The target was a stress-response A/B barrel domain-containing protein from Bacteroidota.

Target sequence (possibly a single domain): MAEEIKGIFIHHVYFWLAEPKNADHKQALIDGLKKLSSVSTIQRYHIGVPANTKRDVIDSSYSVSWILIFNNAADQDSYQVDPIHLQFVDECKHLWKRVQVYDSVDI

Starting nanobody, numbered sequentially along the chain: EVQLVESGGGLVQPGRSLTLSCAASGFPVSRYIMGWYRQAPGKQRELVAAIFRDVTGYADSVKGRFTISRDNAKNSIYLQMNSLRPEDTALYYCAALEFGGGVLTYWGQGTQVTVSS

The two are predicted to dock like this:
């Protein structure tokens, strides 16, 4: 039986690379996210790529998926102004042309 | 048109204080992550301080000495720099940051701070 995950705040980011075929740019983004994962309010994280699944409802057009789990919204706000996060943005922003963010909390 | 204009830089002696100002136009500062960055000669630009809603973040090198603040009515942010050291010498930039949705980071022109005897 599946167990419900509760008491969390999920911050999920999809990145579209400015040069999707550039493997060095993709690796640079992934390396930046690995450094970014050290922000102390992050409880768990995932770095992913599109799965090899095909259905009309699946949007696999992104390059990299980044999931963060926080204990609450305040920890996410703290992450937003964390020096590690803002340095990541400054160093890596040129790698992407688009991001899409979904934030969610318990029902 | 988005514009960020820094002011308040100058030459100061070690141990003294200085206040930087950044006036924003074209967007409300209350809706963005606002930050101060600095770049010393030959070094990468680094985050100094940031403010978003009621939270702030500081680089370890400036904690306890620098304070970022925001005045929504003047659409401005400030950096109070106390106990200045020679290693604080840099070009200081105001920035407005959004992490997604196609909205770009905006930068000011920078204001020079030089801490020297």
């Amino acid at each position: 039986m599946a167990e419900e995950i509760k008491g969390i705040f999920i911050h999920h980011v999809y990145f579209w690379l400015a040069e999707p075929k550039n493997a060095d740019h993709k690796q640079a983004l992934i390396d930046g996210l690995k450094k970014l994962s050290s922000v102390s309010t992050i409880q768990r994280y995932h770095i992913g790529v599109p799965a090899n699944t095909k259905r009309d409802v699946i949007d696999s057009s992104y390059s990299v998926s980044w999931i963060l789990i926080f204990n609450n919204a305040a920890d996410q706000d703290s992450y937003q102004v964390d020096p590690i996060h803002l340095q990541f943005v400054d160093e890596c922003k040129h790698l992407w042309k688009r991001v899409q963010v979904y934030d969610s909390v318990d029902i | 048109e988005v514009q960020l204009v820094e002011s308040g830089g100058g030459l100061v002696q070690p141990g003294r204080s200085l206040t930087l100002s950044c006036a924003a136009s074209g967007f409300p500062v209350s809706r963005y992550i606002m930050g101060w960055y600095r770049q010393a000669p030959g070094k990468q630009r680094e985050l100094v301080a940031a403010i978003f809603r009621d939270v702030t973040g500081y680089a370890d090198s400036v904690k306890g000495r620098f304070t970022i603040s925001r005045d929504n009515a003047k659409n401005s942010i400030y950096l109070q720099m106390n106990s200045l050291r020679p290693e604080d010498t840099a070009l200081y930039y105001c920035a407005a940051l959004e992490f997604g949705g196609g909205v770009l980071t905006y930068w000011g022109q920078g204001t020079q701070v030089t801490v020297s005897s």

All structures and outcomes here were computed rather than measured, with each effect judged by comparing predicted interfaces.

The first step made the change Ala50Met in the binder's CDR2, and the variant ranked far lower than the starting sequence. Ala50 had rested against target Val81, whereas with methionine the model found no reliable placement for the binder. The longer side chain probably lacked room, and the starting design remained the parent sequence.

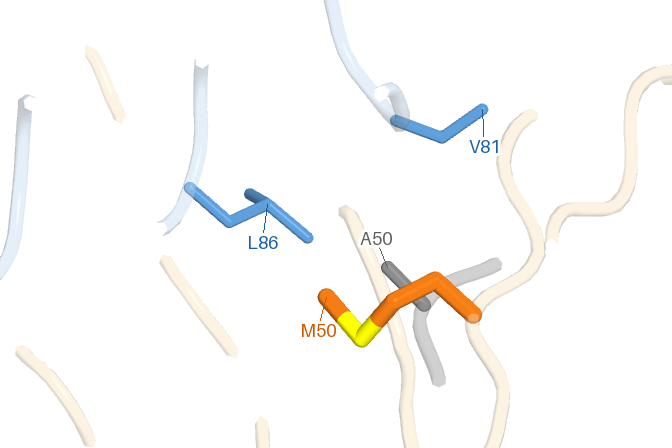
Ala50Met is shown with the old side chain in gray, the new one in orange, and target residues Val81 and Leu86 in blue. Here and below, any dashes link polar atoms that lie close in one sampled model; the discussion ignores those that don't recur across predictions.

Tyr58Met, also in CDR2, left predicted binding about the same and was not kept. Both tyrosine and methionine only grazed target Pro83, which suggests that this position lay at the rim of the interface.

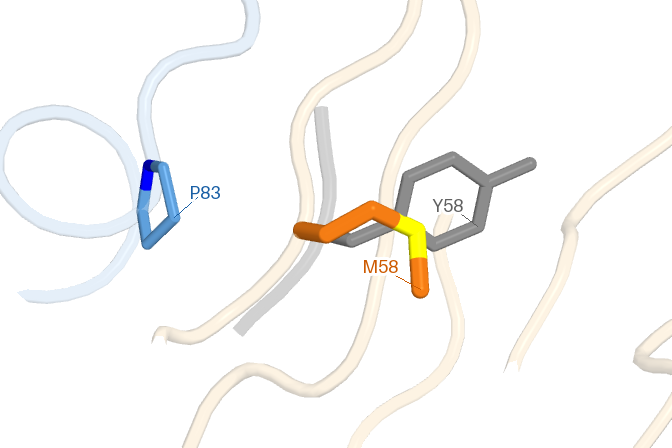
Tyr58Met is shown with target Pro83.

In CDR1, Ile33Tyr was predicted to impair binding severely and was dropped. Ile33 had packed against target Gln80 and Leu86, but the tyrosine variant gave no trustworthy complex. A long, rigid aromatic side chain may not have fitted the space that held a compact aliphatic one.

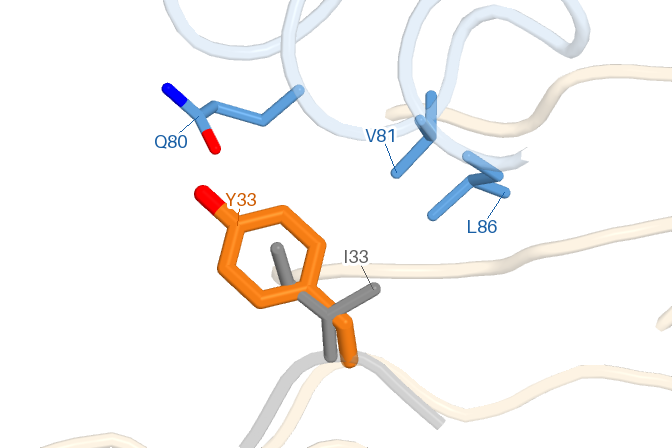
Ile33Tyr is shown with target Gln80, Val81 and Leu86.

The next step, Ala50Val, made the design far less likely to bind, by the model. In place of the alanine contact with target Val81, there was no dependable binding arrangement at all. Valine adds only two methyl groups, so the space here appeared very tight, and the parent sequence kept alanine.

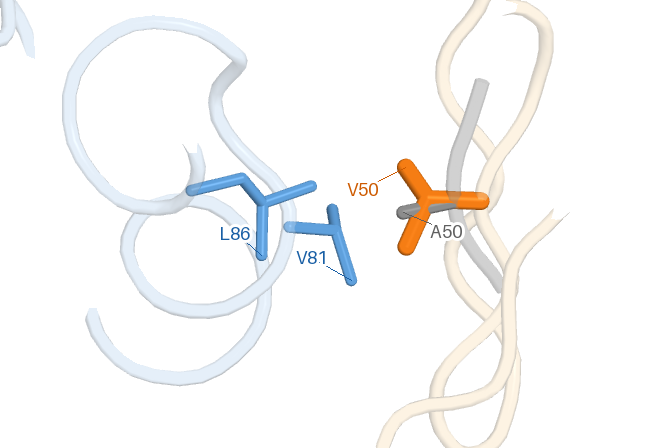
Ala50Val is shown with target Val81 and Leu86.

Ala50Trp ranked far lower than the parent sequence and was discarded. With the largest side chain where alanine had met target Val81, the binder could not be placed with confidence. Methionine, valine and tryptophan are all hydrophobic, so size was a likelier problem than polarity.

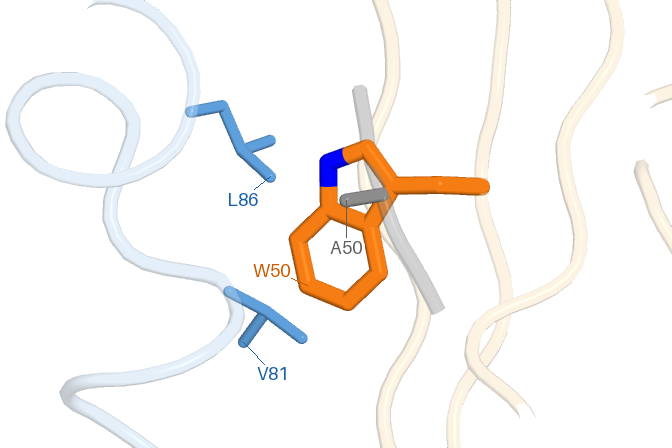
Ala50Trp is shown with target Val81 and Leu86.

Gly101Glu, in CDR3, was predicted to improve binding and entered the parent sequence. Glycine had only brushed target Val99, while glutamate lay against target Arg98 and formed a backbone-to-backbone hydrogen bond with Val99. An acidic side chain plausibly suited the neighboring arginine, and a less flexible backbone may have helped the loop pair with this target strand. Elsewhere, binder Gln44 gained a hydrogen bond to target Glu91, and binder Val103 came against target Lys93.

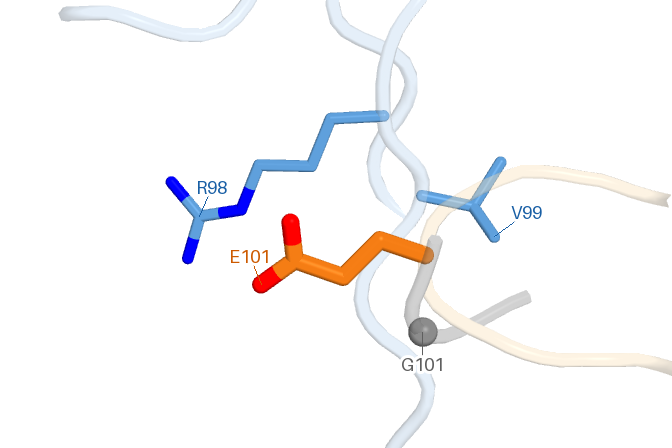
Gly101Glu is shown with target Arg98 and Val99.

With Val55Ala in CDR2, the design ranked higher and became the parent sequence. Valine had touched target Asp77 and Val81, and alanine kept only the Asp77 contact. However, binder Phe52 now packed against target Asp77 and Gln80, and binder Arg53 against Asp77, as if the smaller residue let the loop settle closer to this helical patch. The gain came despite binder Ile33 losing contact with target Leu86, and binder Gln44 and Arg45 losing hydrogen bonds to target Glu91 and Gln87, respectively.

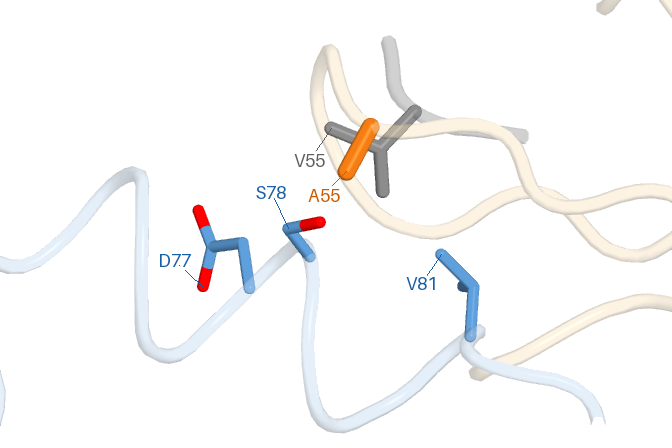
Val55Ala is shown with target Asp77, Ser78 and Val81.

Gly57Ile, in the same loop, was expected to hurt greatly and was not carried forward. Glycine had scarcely reached target Val81, whereas isoleucine pressed against both Val81 and Pro83. The added contacts did not explain the result, though a bulky, branched residue might have strained the loop.

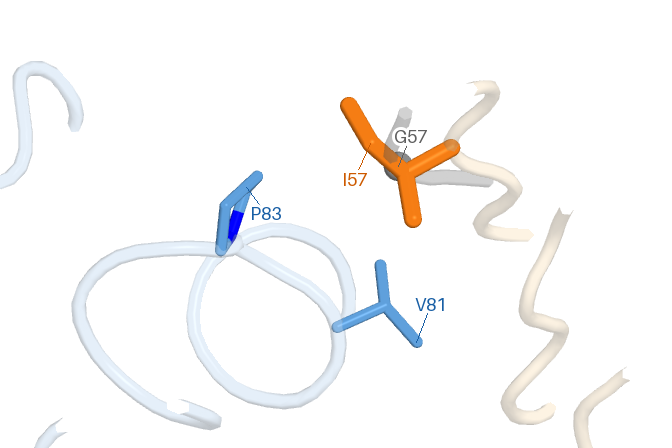
Gly57Ile is shown with target Val81 and Pro83.

The following step combined Ile33Leu with Ala50Trp, and the variant was predicted to bind far worse. In the parent sequence, which was retained, Ile33 met target Gln80 and Ala50 met target Val81; the variant had no reliable pose. Ala50Trp had already done similar harm alone, so little could be learned about leucine at position 33.

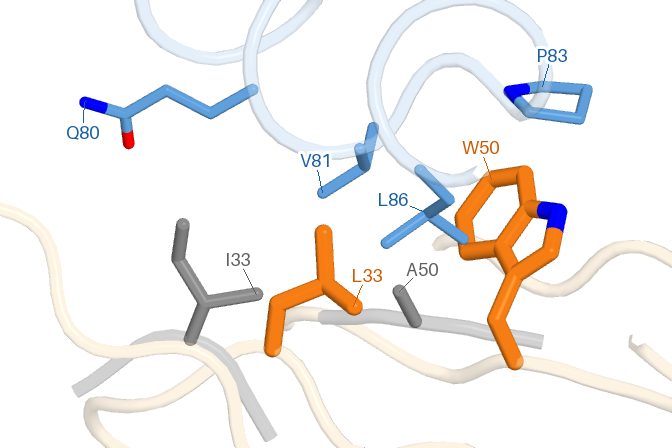
Ile33Leu and Ala50Trp are shown with target Gln80, Val81, Pro83 and Leu86.

Gly102Ile, in CDR3, ranked about level with the parent sequence. Glycine had made no lasting contact with the target, and isoleucine lay against target Lys97. That extra packing brought no clear benefit by itself, so the parent sequence was unchanged.

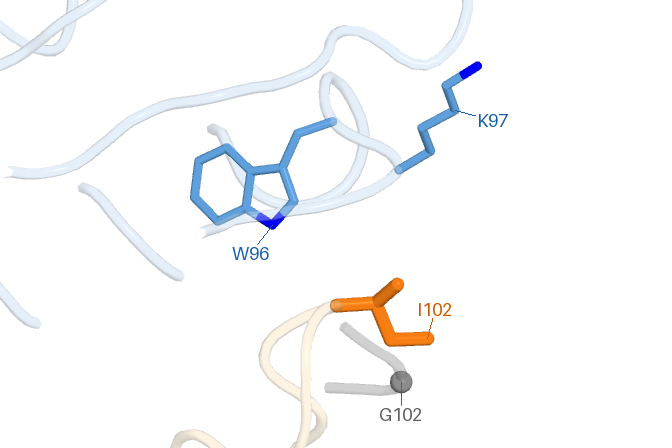
Gly102Ile is shown with target Trp96 and Lys97.

Pairing Gly102Ile with Thr105Ile made the design more likely to bind, by the model, and both changes were kept. Ile102 again met target Lys97, and Ile105 packed against target Lys93, which threonine had only skimmed. Lysine carries its charge at the end of a hydrocarbon stem, and that stem can suit a hydrophobic partner. Comparison with the previous step pointed to Thr105Ile as the difference, although it was not tested without Ile102.

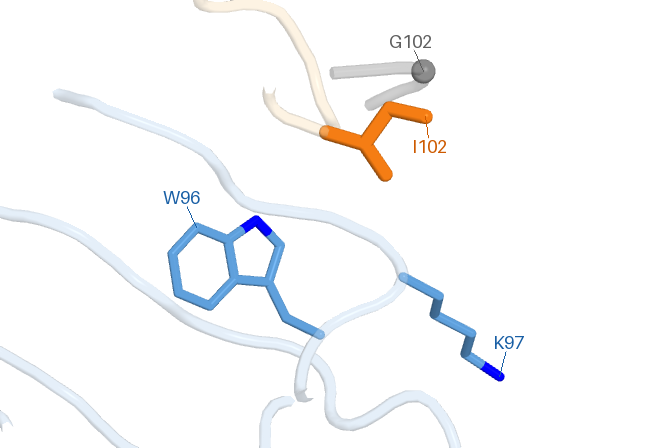
Gly102Ile is shown with target Trp96 and Lys97, with the old binder laid onto the new pose.

Glu101Gly restored the starting residue and ranked far lower, so glutamate stayed. In the parent sequence, Glu101 by now packed and formed a salt bridge with target Arg98, and made backbone hydrogen bonds with target Trp96 and Val99. Glycine kept only a faint contact with Val99, and binder Ile102 also came away from target Lys97, suggesting that Glu101 anchored this stretch of CDR3. A salt bridge gained between binder Arg45 and target Asp90 did not compensate.

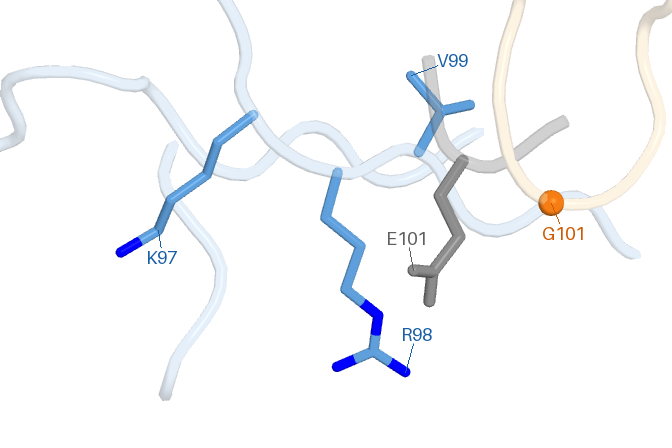
Glu101Gly is shown with target Lys97, Arg98 and Val99.

Gly100Ala and Ile102Asn together were predicted to impair binding, and neither was adopted. Alanine, like glycine, hardly touched target Val99. Asparagine exchanged the packing against target Lys97 for a hydrogen bond to that residue's backbone. A polar group may have been costly there, or alanine may have restricted the turn of the loop, but the step did not separate the two.

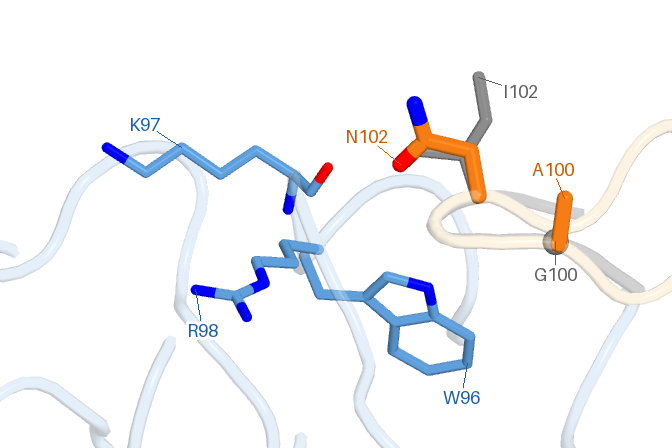
Gly100Ala and Ile102Asn are shown with target Trp96, Lys97 and Arg98.

A variant carrying Phe52Arg and Gly57Ser in CDR2 was predicted to bind worse and was set aside. Phe52 had lain against target Asp77, while arginine formed a salt bridge with it and touched target Gln80. Ser57 went beyond glycine's marginal contact with target Val81, hydrogen bonding to its backbone and packing against both it and target Pro83. These apparently favorable contacts did not account for the lower rank.

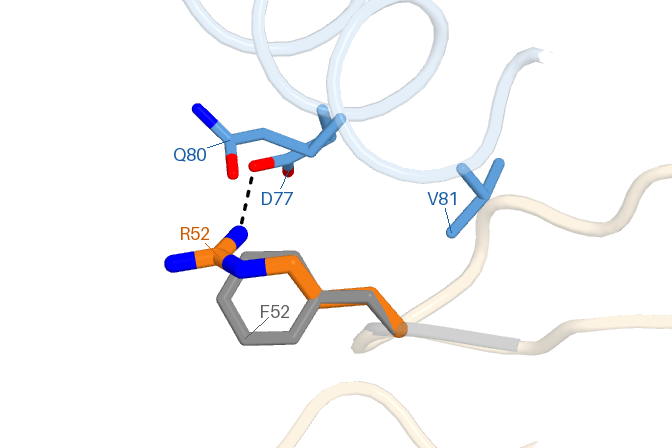
Phe52Arg is shown with target Asp77, Gln80 and Val81.

In CDR3, Ile105Pro was expected to hurt badly and was not kept. Proline barely reached target Lys93, where isoleucine had packed. Binder Glu101 also lost its backbone hydrogen bond with target Val99, and binder Ile102 and Val103 left target Lys97 and Val89, respectively, although binder Leu97 gained a contact with target Leu86. Proline constrains the backbone and lacks an amide hydrogen, so it probably reshaped the loop.

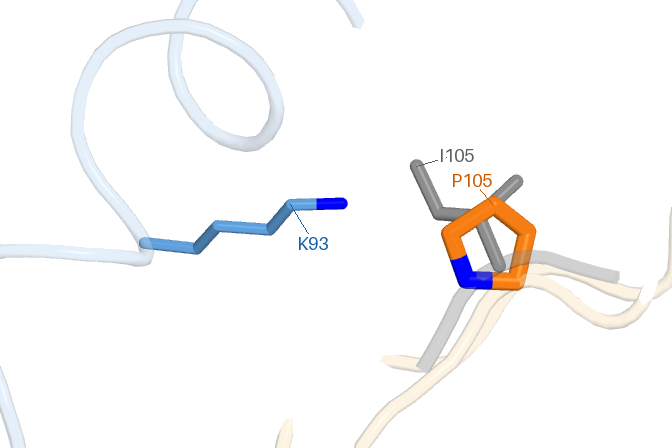
Ile105Pro is shown with target Lys93.

Phe52Arg on its own ranked far lower, leaving the parent sequence in place. Packing against target Asp77 again gave way to a salt bridge. Binder Ile33 and Tyr37 gained contacts with target Leu86 and Asp90, respectively, and binder Arg45 gained a backbone hydrogen bond to target Gln87. All had been present in the starting design, so losing the aromatic ring may have tipped the binder back toward that arrangement. The milder loss in the earlier pair suggested that Gly57Ser had partly offset the arginine.

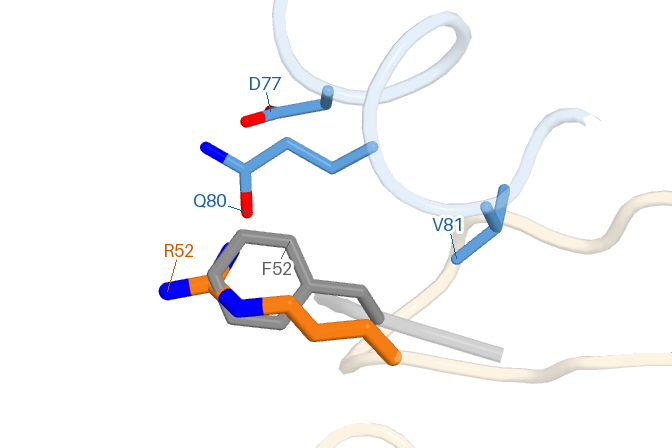
Phe52Arg is shown with target Asp77, Gln80 and Val81.

The best design overall carried Val55Ala, Gly101Glu, Gly102Ile and Thr105Ile. It ranked far higher than the start, and its interface was predicted with confidence.

Final sequence: EVQLVESGGGLVQPGRSLTLSCAASGFPVSRYIMGWYRQAPGKQRELVAAIFRDATGYADSVKGRFTISRDNAKNSIYLQMNSLRPEDTALYYCAALEFGEIVLIYWGQGTQVTVSS

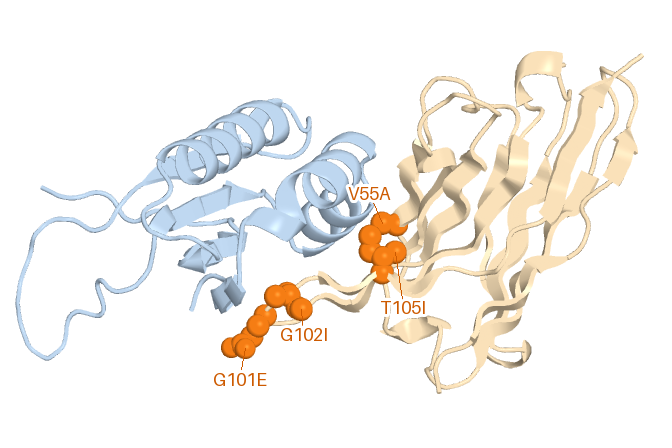
The whole final complex is shown with the target in pale blue, the binder in pale orange, and side chains that differ from the start as orange spheres.

Against this target, the predictions favored a CDR3 that ran along target residues Trp96 to Val99, with glutamate at binder position 101 supplying backbone hydrogen bonds and a salt bridge to target Arg98. They favored hydrophobic side chains around it: Phe99 against target His85 and Val89, Val103 against target Val89 and Lys93, and Ile105 against target Lys93. Ile102 covered target Lys97, but improved the ranking only in combination with Ile105.

On the helical surface from target Asp77 to Leu86, the predictions favored a close fit, with alanine at binder positions 50 and 55, isoleucine over tyrosine at 33, and phenylalanine over arginine at 52. Binder Arg53 formed a salt bridge with target Asp77, and framework Leu47 covered target Pro83 and Leu86, though neither was varied. The predictions argued against bulk at binder positions 50 and 57, glycine at 101 and proline at 105, and added contacts alone were no guarantee of a higher rank.